# Reading a minibinder's interface with an algal SET domain protein

A phenylalanine on one helix of the target meets side chains from both main helices of a 69-residue minibinder. That target is a SET domain-containing protein from *Emiliania huxleyi*, possibly just one domain of it. The structures and binding effects described here are a model's presumably reasonable guesses, not measurements.

Target sequence: MAWPRSAQGAARRAHALKRALLRHLADETYVKLAPSRVAGVGVVALRDIPSGIDPFRPANAHLCTPEPHVLVTENELDALPALVREHALDFFAPIDDPEDAKRPFRTQSGARVYGIHACGTAVLDASWFVNHSEQPNLELVNYEGSAFNSFRTLRPVRAGEELLHDYARSFPEIHARCVAATRQCKN

Starting binder: MSFLEEKTEEARKMLEAYARALLEKLRNGEWPRYLVRSKLKGVRKNMEVLGIPFDPEFQRIYREVFKPR

Co-folded model of the target and the binder:
């Protein structure tokens, strides 16, 4: 017995989208917003980040376009890097049991199922909150014609490390405003 | 206002606008409830990390989206 062509095509597309999402979470989900050791809120690495890459670009690529949604199981999320899994679970909601909306749906093996947008955890451009340091691990490199700033890591950044860039080089006018505001508060 | 305070206020406006848009997608049937819940959970998490209080409009949106059936 052969599957209908449209049913087989839909199943293949859903599987491809799910694999792409899981690869994005596993390999390209680099940062989160978190309390900062430097000032208020900052950006913290969820995994080791190689030198010379833009850790914001993969997530920011999804903020501007609608994307299909997929279903992932709890077991599939367990395979992610530990900090990425923890982060993703703050963003993903389990689906309800279709026969009783008061409880989550569970597979026959007892696993929860999450219905999420294929873009993953992207909600806002986290690079807005990168704090200043005179010893940065990140630099601004390009913003001509883009809705988002482009960045580049200056060295490998370890999981748990805060991302920092030198405002005096990147945003001299914003840096001067911050210096002036600090002097005003002290007076 | 400080640079961080300015970015937080910009984020607040965007997050609140996104929450309203998510509710509309639920009400017009464009997105299933579980997807709206996932995205709204992410909005709430960003508000929590940024210290943005949940105003009555956001609380109403959140309750409507997360109510059982």
């Amino acid at each position: 017995m052969a599957w209908p062509r449209s049913a087989q095509g839909a199943a293949r597309r859903a599987h491809a989208l799910k694999r792409a999402l899981l690869r994005h979470l596993a390999d390209e989900t680099y940062v989160k917003l978190a309390p900062s050791r430097v000032a208020g809120v900052g950006v913290v690495a969820l995994r080791d980040i190689p030198s010379g890459i833009d850790p914001f670009r993969p997530a920011n690529a999804h903020l501007c376009t609608p994307e299909p949604h997929v279903l992932v199981t709890e077991n599939e999320l367990d395979a992610l890097p530990a900090l990425v899994r923890e982060h993703a679970l703050d963003f993903f909601a389990p689906i309800d049991d279709p026969e009783d909306a008061k409880r989550p749906f569970r597979t026959q093996s007892g696993a929860r199922v999450y219905g999420i947008h294929a873009c993953g955890t992207a909600v806002l451009d986290a690079s807005w909150f990168v704090n200043h340091s005179e010893q940065p691990n990140l630099e601004l490199v390009n913003y001509e014609g883009s809705a988002f700033n482009s960045f580049r890591t200056l060295r490998p950044v370890r999981a748990g490390e805060e991302l920092l860039h030198d405002y005096a080089r990147s945003f001299p006018e914003i840096h001067a405003r911050c210096v002036a505001a600090t002097r005003q508060c002290k007076n | 206002m400080s640079f961080l305070e300015e970015k937080t206020e910009e984020a607040r406006k965007m997050l609140e606008a996104y929450a309203r848009a998510l509710l509309e997608k639920l009400r017009n049937g464009e997105w299933p409830r579980y997807l709206v819940r996932s995205k709204l959970k992410g909005v709430r998490k960003n508000m929590e990390v940024l210290g943005i209080p949940f105003d009555p409009e956001f609380q109403r949106i959140y309750r409507e989206v997360f109510k059982p059936r």

The binder's first helix crosses this phenylalanine, Phe129, and reaches target Tyr167 and Arg177. Its second helix runs from target His69, past the stretch from Leu89 to Asp96, toward Leu124 and Phe129. Each variant is built on and compared with the reference, the best design so far, which is initially the starting binder.

## The helices around target Phe129 and His69

Phe3→Leu with Leu15→Ile, both in the first helix, gives a poorer predicted binder. In the reference, Phe3 rests against target Tyr167, Ile174 and Cys178, and Leu15 against Leu124. The model cannot place the variant reliably, so its contacts are unknown. Both replacements remain hydrophobic, which suggests that size or shape matters at one position or both.

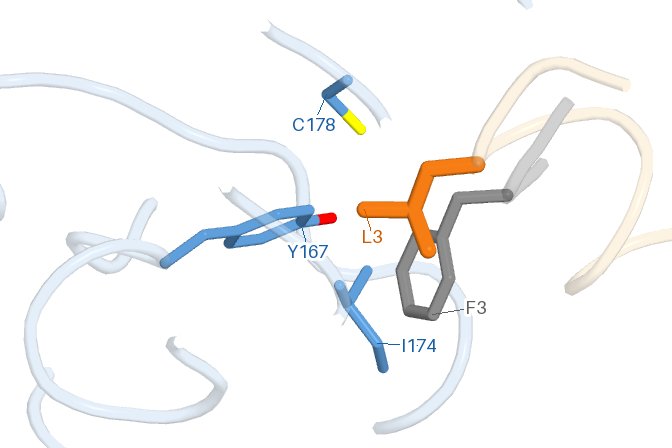
Binder Phe3→Leu, with the old side chain gray, the new one orange, and target Tyr167, Ile174 and Cys178 blue. These views use one predicted model apiece and draw its polar contacts as dashes; the text counts only contacts that most of the models share.

Leu4→Gln, Tyr34→His and Asn46→His leave the design about as likely to bind, by the model, and are not kept. Position 4 trades packing against target Phe129 for hydrogen bonds to Asn131 and the Val41 backbone, and binder Ala11 also leaves Phe129. In the second helix, His34 keeps target Ile95 and Gly115 but loses His69 and Leu71, while His46 adds Phe91 and Val123 to the Leu124 contact. Gains and losses may cancel.

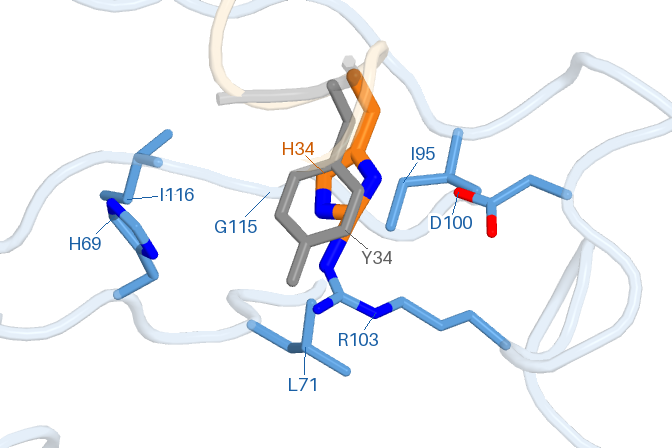
Binder Tyr34→His near target His69, Leu71, Ile95 and Gly115.

With Phe3→Glu, Ser38→Thr and Lys45→His, the design is a much poorer predicted binder. No dependable pose emerges. Glutamate brings charge to Phe3's hydrophobic patch, and histidine probably forfeits Lys45's salt bridge to target Asp90. Threonine adds a methyl group where Ser38 hydrogen-bonds to the backbone of target Ala93 and Gly115. Any of these could be responsible.

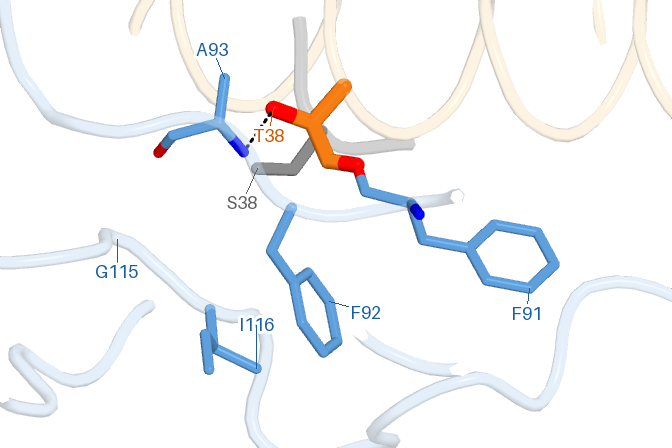
Binder Ser38→Thr beside target Phe92, Ala93 and Gly115.

Glu6→Asp, Leu50→Trp and Arg69→Lys make the design far less likely to bind, by the model. Its placement is uncertain, but the reference offers clues. Leu50 sits among target Leu33, Val41 and Phe129, where tryptophan may be too bulky, and aspartate may be too short to keep Glu6's salt bridge to Arg177. The binder's terminal Arg69 only grazes target Ala101.

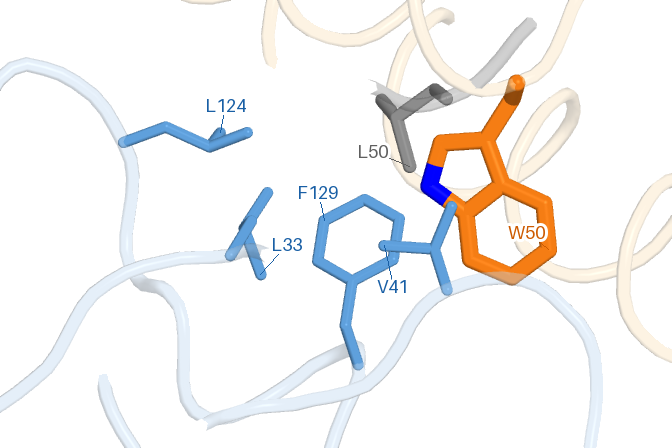
Binder Leu50→Trp among target Leu33, Val41, Leu124 and Phe129.

The variant with Lys7→Arg and Lys39→Asp is about as good a predicted binder as the reference, which stays. Arg7 retains target Phe129 and adds packing and a backbone hydrogen bond at Trp128. Asp39 still touches target His117 but hydrogen-bonds to His69 instead of the Ala122 backbone. Meanwhile, binder Tyr34 loses its bond to His69 and Leu35 its contact with Ile116, perhaps offsetting the gains.

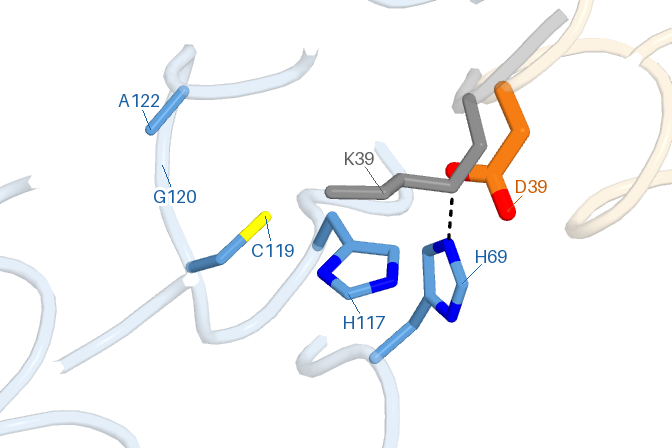
Binder Lys39→Asp near target His69, His117 and Ala122.

## The second helix along the target backbone

Glu10→Leu, Leu35→Ile and Ser38→Phe produce a much poorer predicted binder. In the reference, Glu10 lies against target Trp128, and Leu35 against His69, Ile116 and His117. Ser38 approaches the target backbone so closely that a phenyl ring plausibly has no room. With three replacements and no trustworthy pose, that remains an inference.

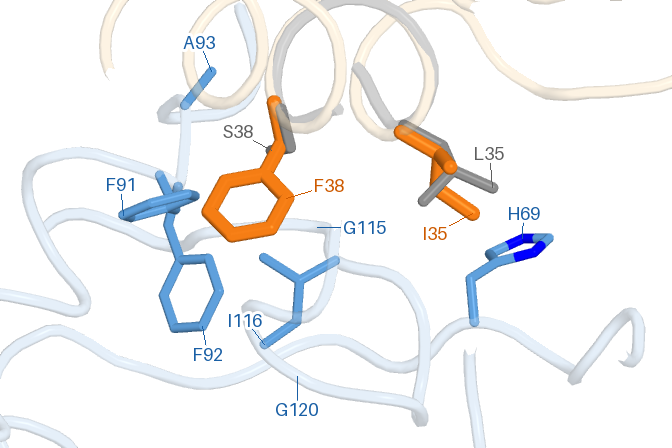
Binder Ser38→Phe and Leu35→Ile, laid onto the reference pose, near target His69, Phe92, Ala93 and Ile116.

After Tyr34→Trp and Val49→Lys, the design is far less likely to bind, by the model. Tryptophan is larger than Tyr34, which hydrogen-bonds to target His69, and lacks its hydroxyl. Lysine puts a charge where Val49 meets nonpolar target Leu33 and Ala34. Either could spoil the fit, and the modelled complex is too uncertain to say which.

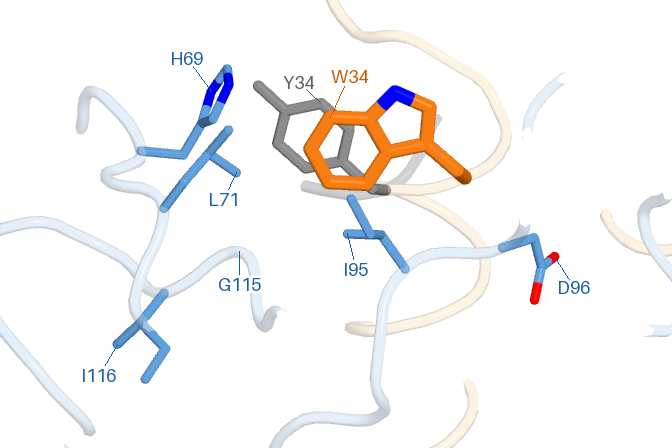
Binder Tyr34→Trp beside target His69, Leu71 and Ile95.

Pairing Tyr34→His with Ser38→Thr yields a much poorer predicted binder. The new contacts cannot be read, but His34 is tolerated in an earlier variant, whereas both variants containing Thr38 fare badly. Threonine's branch may therefore crowd target Phe92, Ala93 and Gly115. The comparison is imperfect, since His34's earlier companions could have masked a cost.

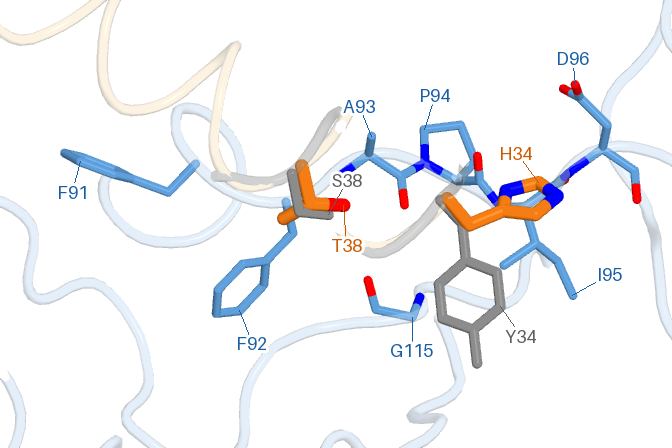
Binder Tyr34→His and Ser38→Thr, laid onto the reference pose, near target Phe92, Ala93, Ile95 and Gly115.

Glu6→Arg, Tyr34→Phe and Arg37→Leu leave the design less likely to bind, by the model. Although no pose is convincing, each replacement removes a group used in a polar contact. Position 6 now carries the same charge as target Arg177, Phe34 has no hydroxyl to offer His69, and Leu37 cannot form Arg37's salt bridge to Asp96.

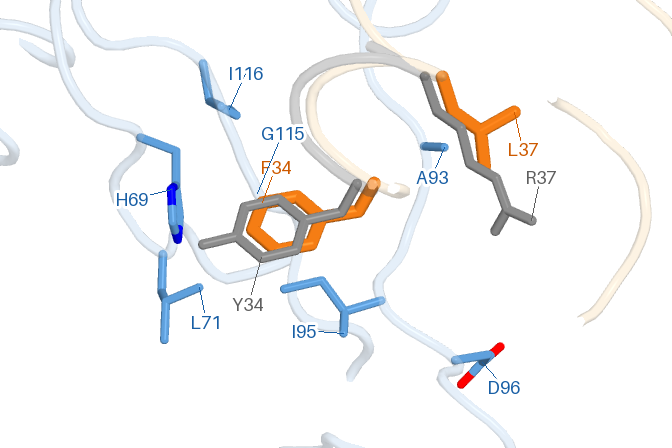
Binder Tyr34→Phe and Arg37→Leu near target His69, Ile95 and Asp96.

The combination of Thr8→Trp and Lys41→Val is a far poorer predicted binder. Lys41 extends along target Asp90 and Phe91 and hydrogen-bonds to the backbone of Leu89 and Phe92. Valine has neither the reach nor the amino group for this. Thr8 only brushes target Phe129, but tryptophan could clash there, and the unsettled pose leaves both explanations open.

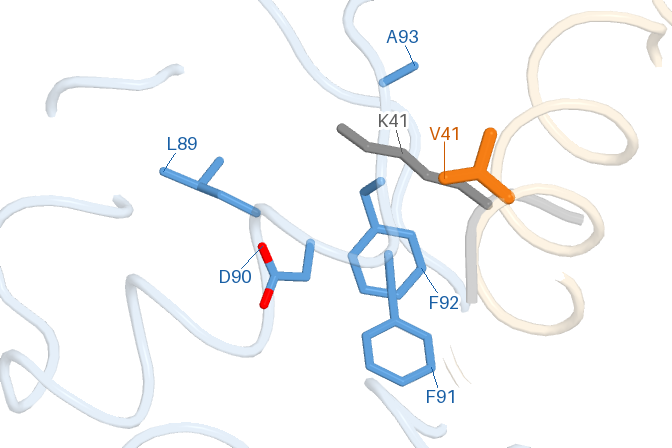
Binder Lys41→Val beside the target stretch from Leu89 to Ala93.

## The hydrophobic surface around target Leu124

Lys45→Arg and Leu50→Tyr make the design much less likely to bind, by the model. The complex is poorly defined. Arginine preserves the charge that pairs with target Asp90, so suspicion leans toward tyrosine, another large ring at the site formed by target Leu33, Val41 and Phe129.

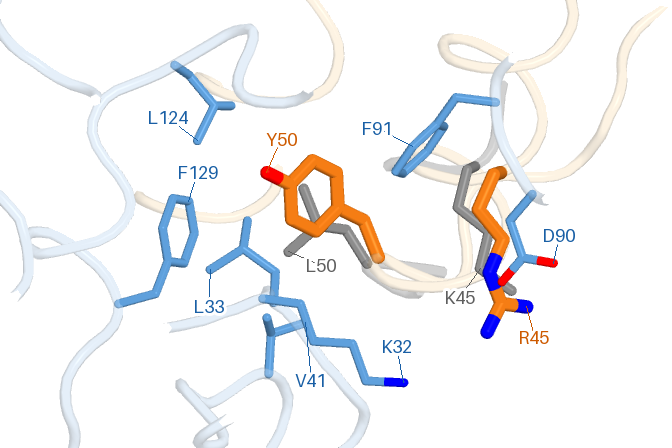
Binder Leu50→Tyr and Lys45→Arg with target Leu33, Val41, Asp90 and Phe129.

Asn46→Leu with Pro56→Glu gives a better predicted binder, which becomes the reference. Where Asn46 touches target Leu124, leucine also covers Phe91 and Val123, matching a nonpolar side chain to a nonpolar surface. Position 56, in the third helix, makes no lasting target contact before or after, so Leu46 is the likelier cause, though it is not tested alone. The gain comes despite binder Glu10 and Met14 leaving Trp128, and Lys39 losing its bond to Ala122.

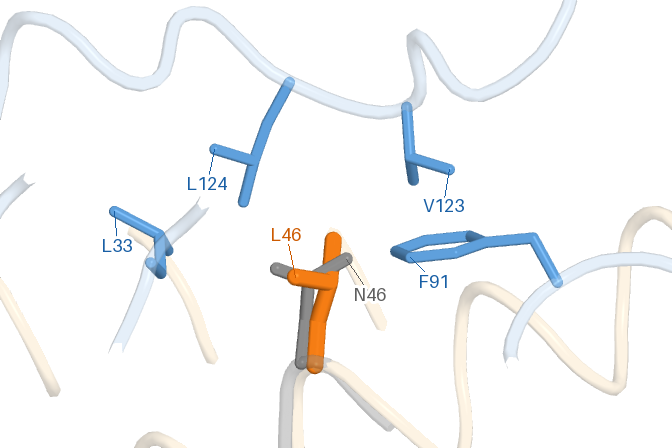
Binder Asn46→Leu among target Phe91, Val123 and Leu124.

With Ser2→Met and Leu50→Met, the design is far less likely to bind, by the model. Ser2, in the opening loop, merely skims target Ala181, while Leu50 rests on Val41 and Phe129. No reliable pose shows what changes, but flexible methionine may fill that site less well than branched leucine.

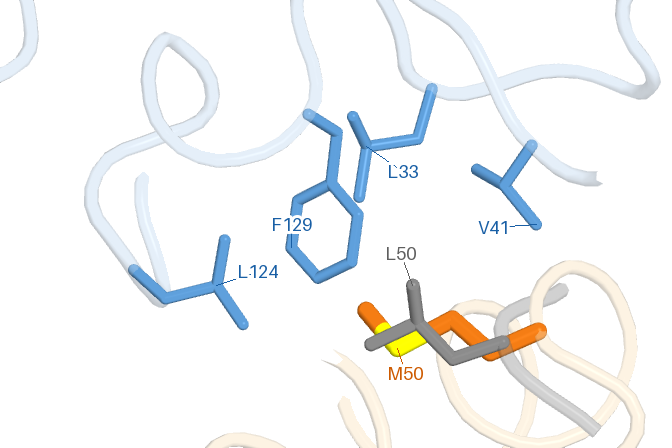
Binder Leu50→Met near target Leu33, Val41 and Phe129.

## The surface around target His117

Ala11→Ser and Lys39→Trp result in a much poorer predicted binder. In the reference, Ala11 touches target Phe129 and Lys39 lies against His117. The variant's position is unresolved. A hydroxyl may be unwelcome beside the aromatic ring, or the rigid tryptophan may not fit beside His117.

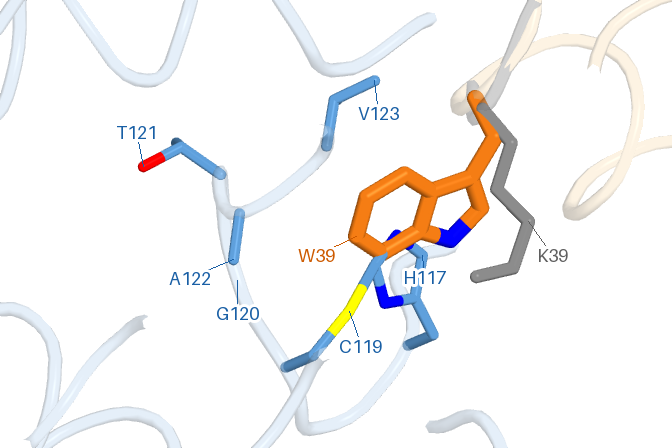
Binder Lys39→Trp, laid onto the reference pose, near target His117, Cys119 and Ala122.

Glu10→Ala, Leu35→Met and Lys39→Pro make the design more likely to bind, by the model, and all three are carried forward. Ala10 just grazes target Trp128, where Glu10 has no steady contact. Met35 keeps target His69 and exchanges Ile116 and His117 for Pro68, while Pro39 maintains the contact with His117. Proline usually disturbs a helix, and these modest contact changes do not explain the improvement.

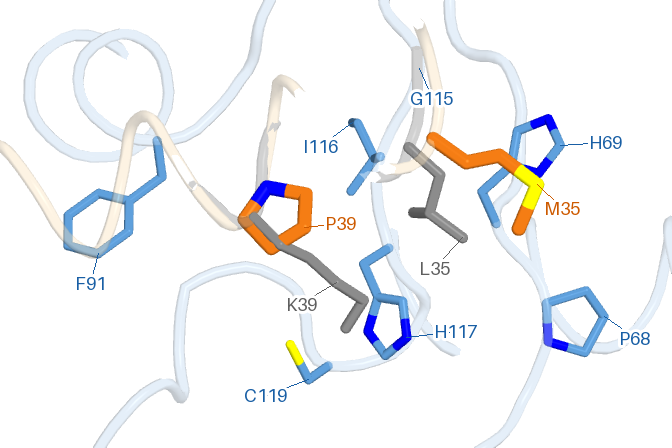
Binder Leu35→Met and Lys39→Pro beside target Pro68, His69 and His117.

## The binder's loops and their neighbouring helices

The variant with Lys45→His and Arg69→His is a better predicted binder and takes over as the reference. His45 gives up the salt bridge to target Asp90 but lies against both Asp90 and Phe91. At the binder's tail, Arg69's glancing contacts give way to packing and a hydrogen bond with target Glu99. Either ring could contribute, and the Asp90 salt bridge appears dispensable in this setting.

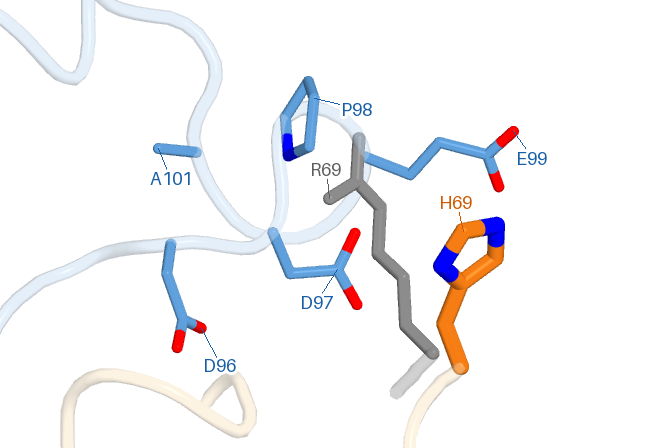
Binder Arg69→His near target Asp97, Pro98, Glu99 and Ala101.

Arg27→Gln and Trp31→Glu leave the design much less likely to bind, by the model. Trp31, in the loop before the second helix, covers target His69 and His117, whereas glutamate holds no steady contact. Binder Met35 also loses its backbone hydrogen bond to target His69, and Ser38 its contact with Ile116, although Tyr34 gains a bond to that histidine. Position 27 stays off the target in both designs, so the missing tryptophan is the more probable cause.

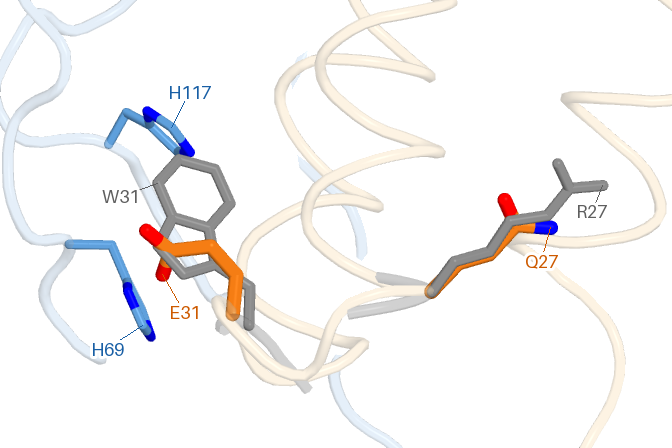
Binder Trp31→Glu and Arg27→Gln with target His69 and His117.

Ser2→Ala, Glu6→Phe and Met14→Ala give a far poorer predicted binder. None of the new side chains engages the target steadily. Gone are Ser2's faint touch on target Ala181, Glu6's salt bridge to Arg177 and Met14's packing against Leu124. The latter losses look more costly, but this variant cannot separate them.

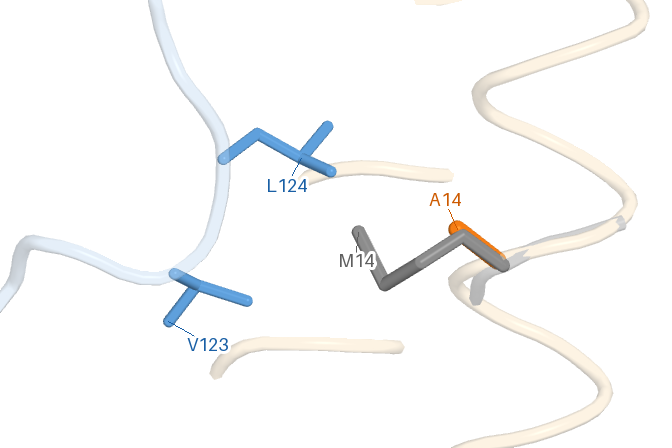
Binder Met14→Ala beside target Val123 and Leu124.

## The whole interface

The best design carries Glu10→Ala, Leu35→Met, Lys39→Pro, Lys45→His, Asn46→Leu, Pro56→Glu and Arg69→His. It is a far better predicted binder than the start, and its interface is modelled with confidence.

Final binder: MSFLEEKTEAARKMLEAYARALLEKLRNGEWPRYMVRSPLKGVRHLMEVLGIPFDEEFQRIYREVFKPH

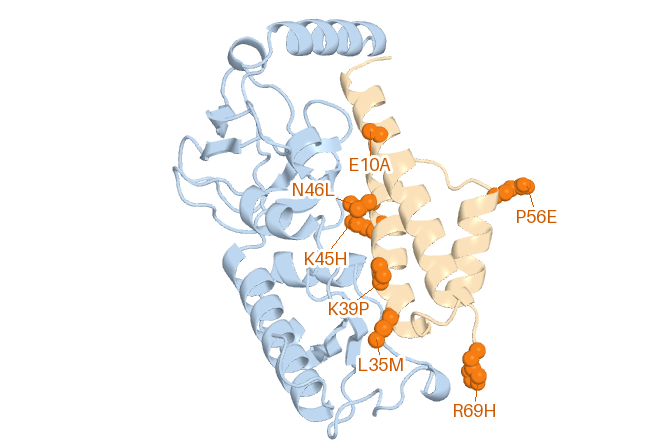
The whole final complex, with the target pale blue, the binder pale orange and side chains that differ from the start as orange spheres.

The predictions favor nonpolar cover for the target's hydrophobic surfaces: binder Leu46 over Phe91, Val123 and Leu124, Met14 and Leu15 against Leu124, Leu50 against Val41 and Phe129, and Phe3 by Tyr167. They also favor an aromatic Trp31 over target His69 and His117, a small Ser38 and a long Lys41 for hydrogen bonds to the target backbone, and Glu6 and Arg37 opposite target Arg177 and Asp96. Histidines at binder positions 45 and 69 suit the model as a pair, and position 39 accepts quite different side chains.

They disfavor variants that enlarge Ser38, shorten Lys41, swap Leu50 for a ring or methionine, replace Glu6, or put charge at binder positions 3, 31 or 49. Every variant combines replacements, so each of these single-position preferences remains an inference.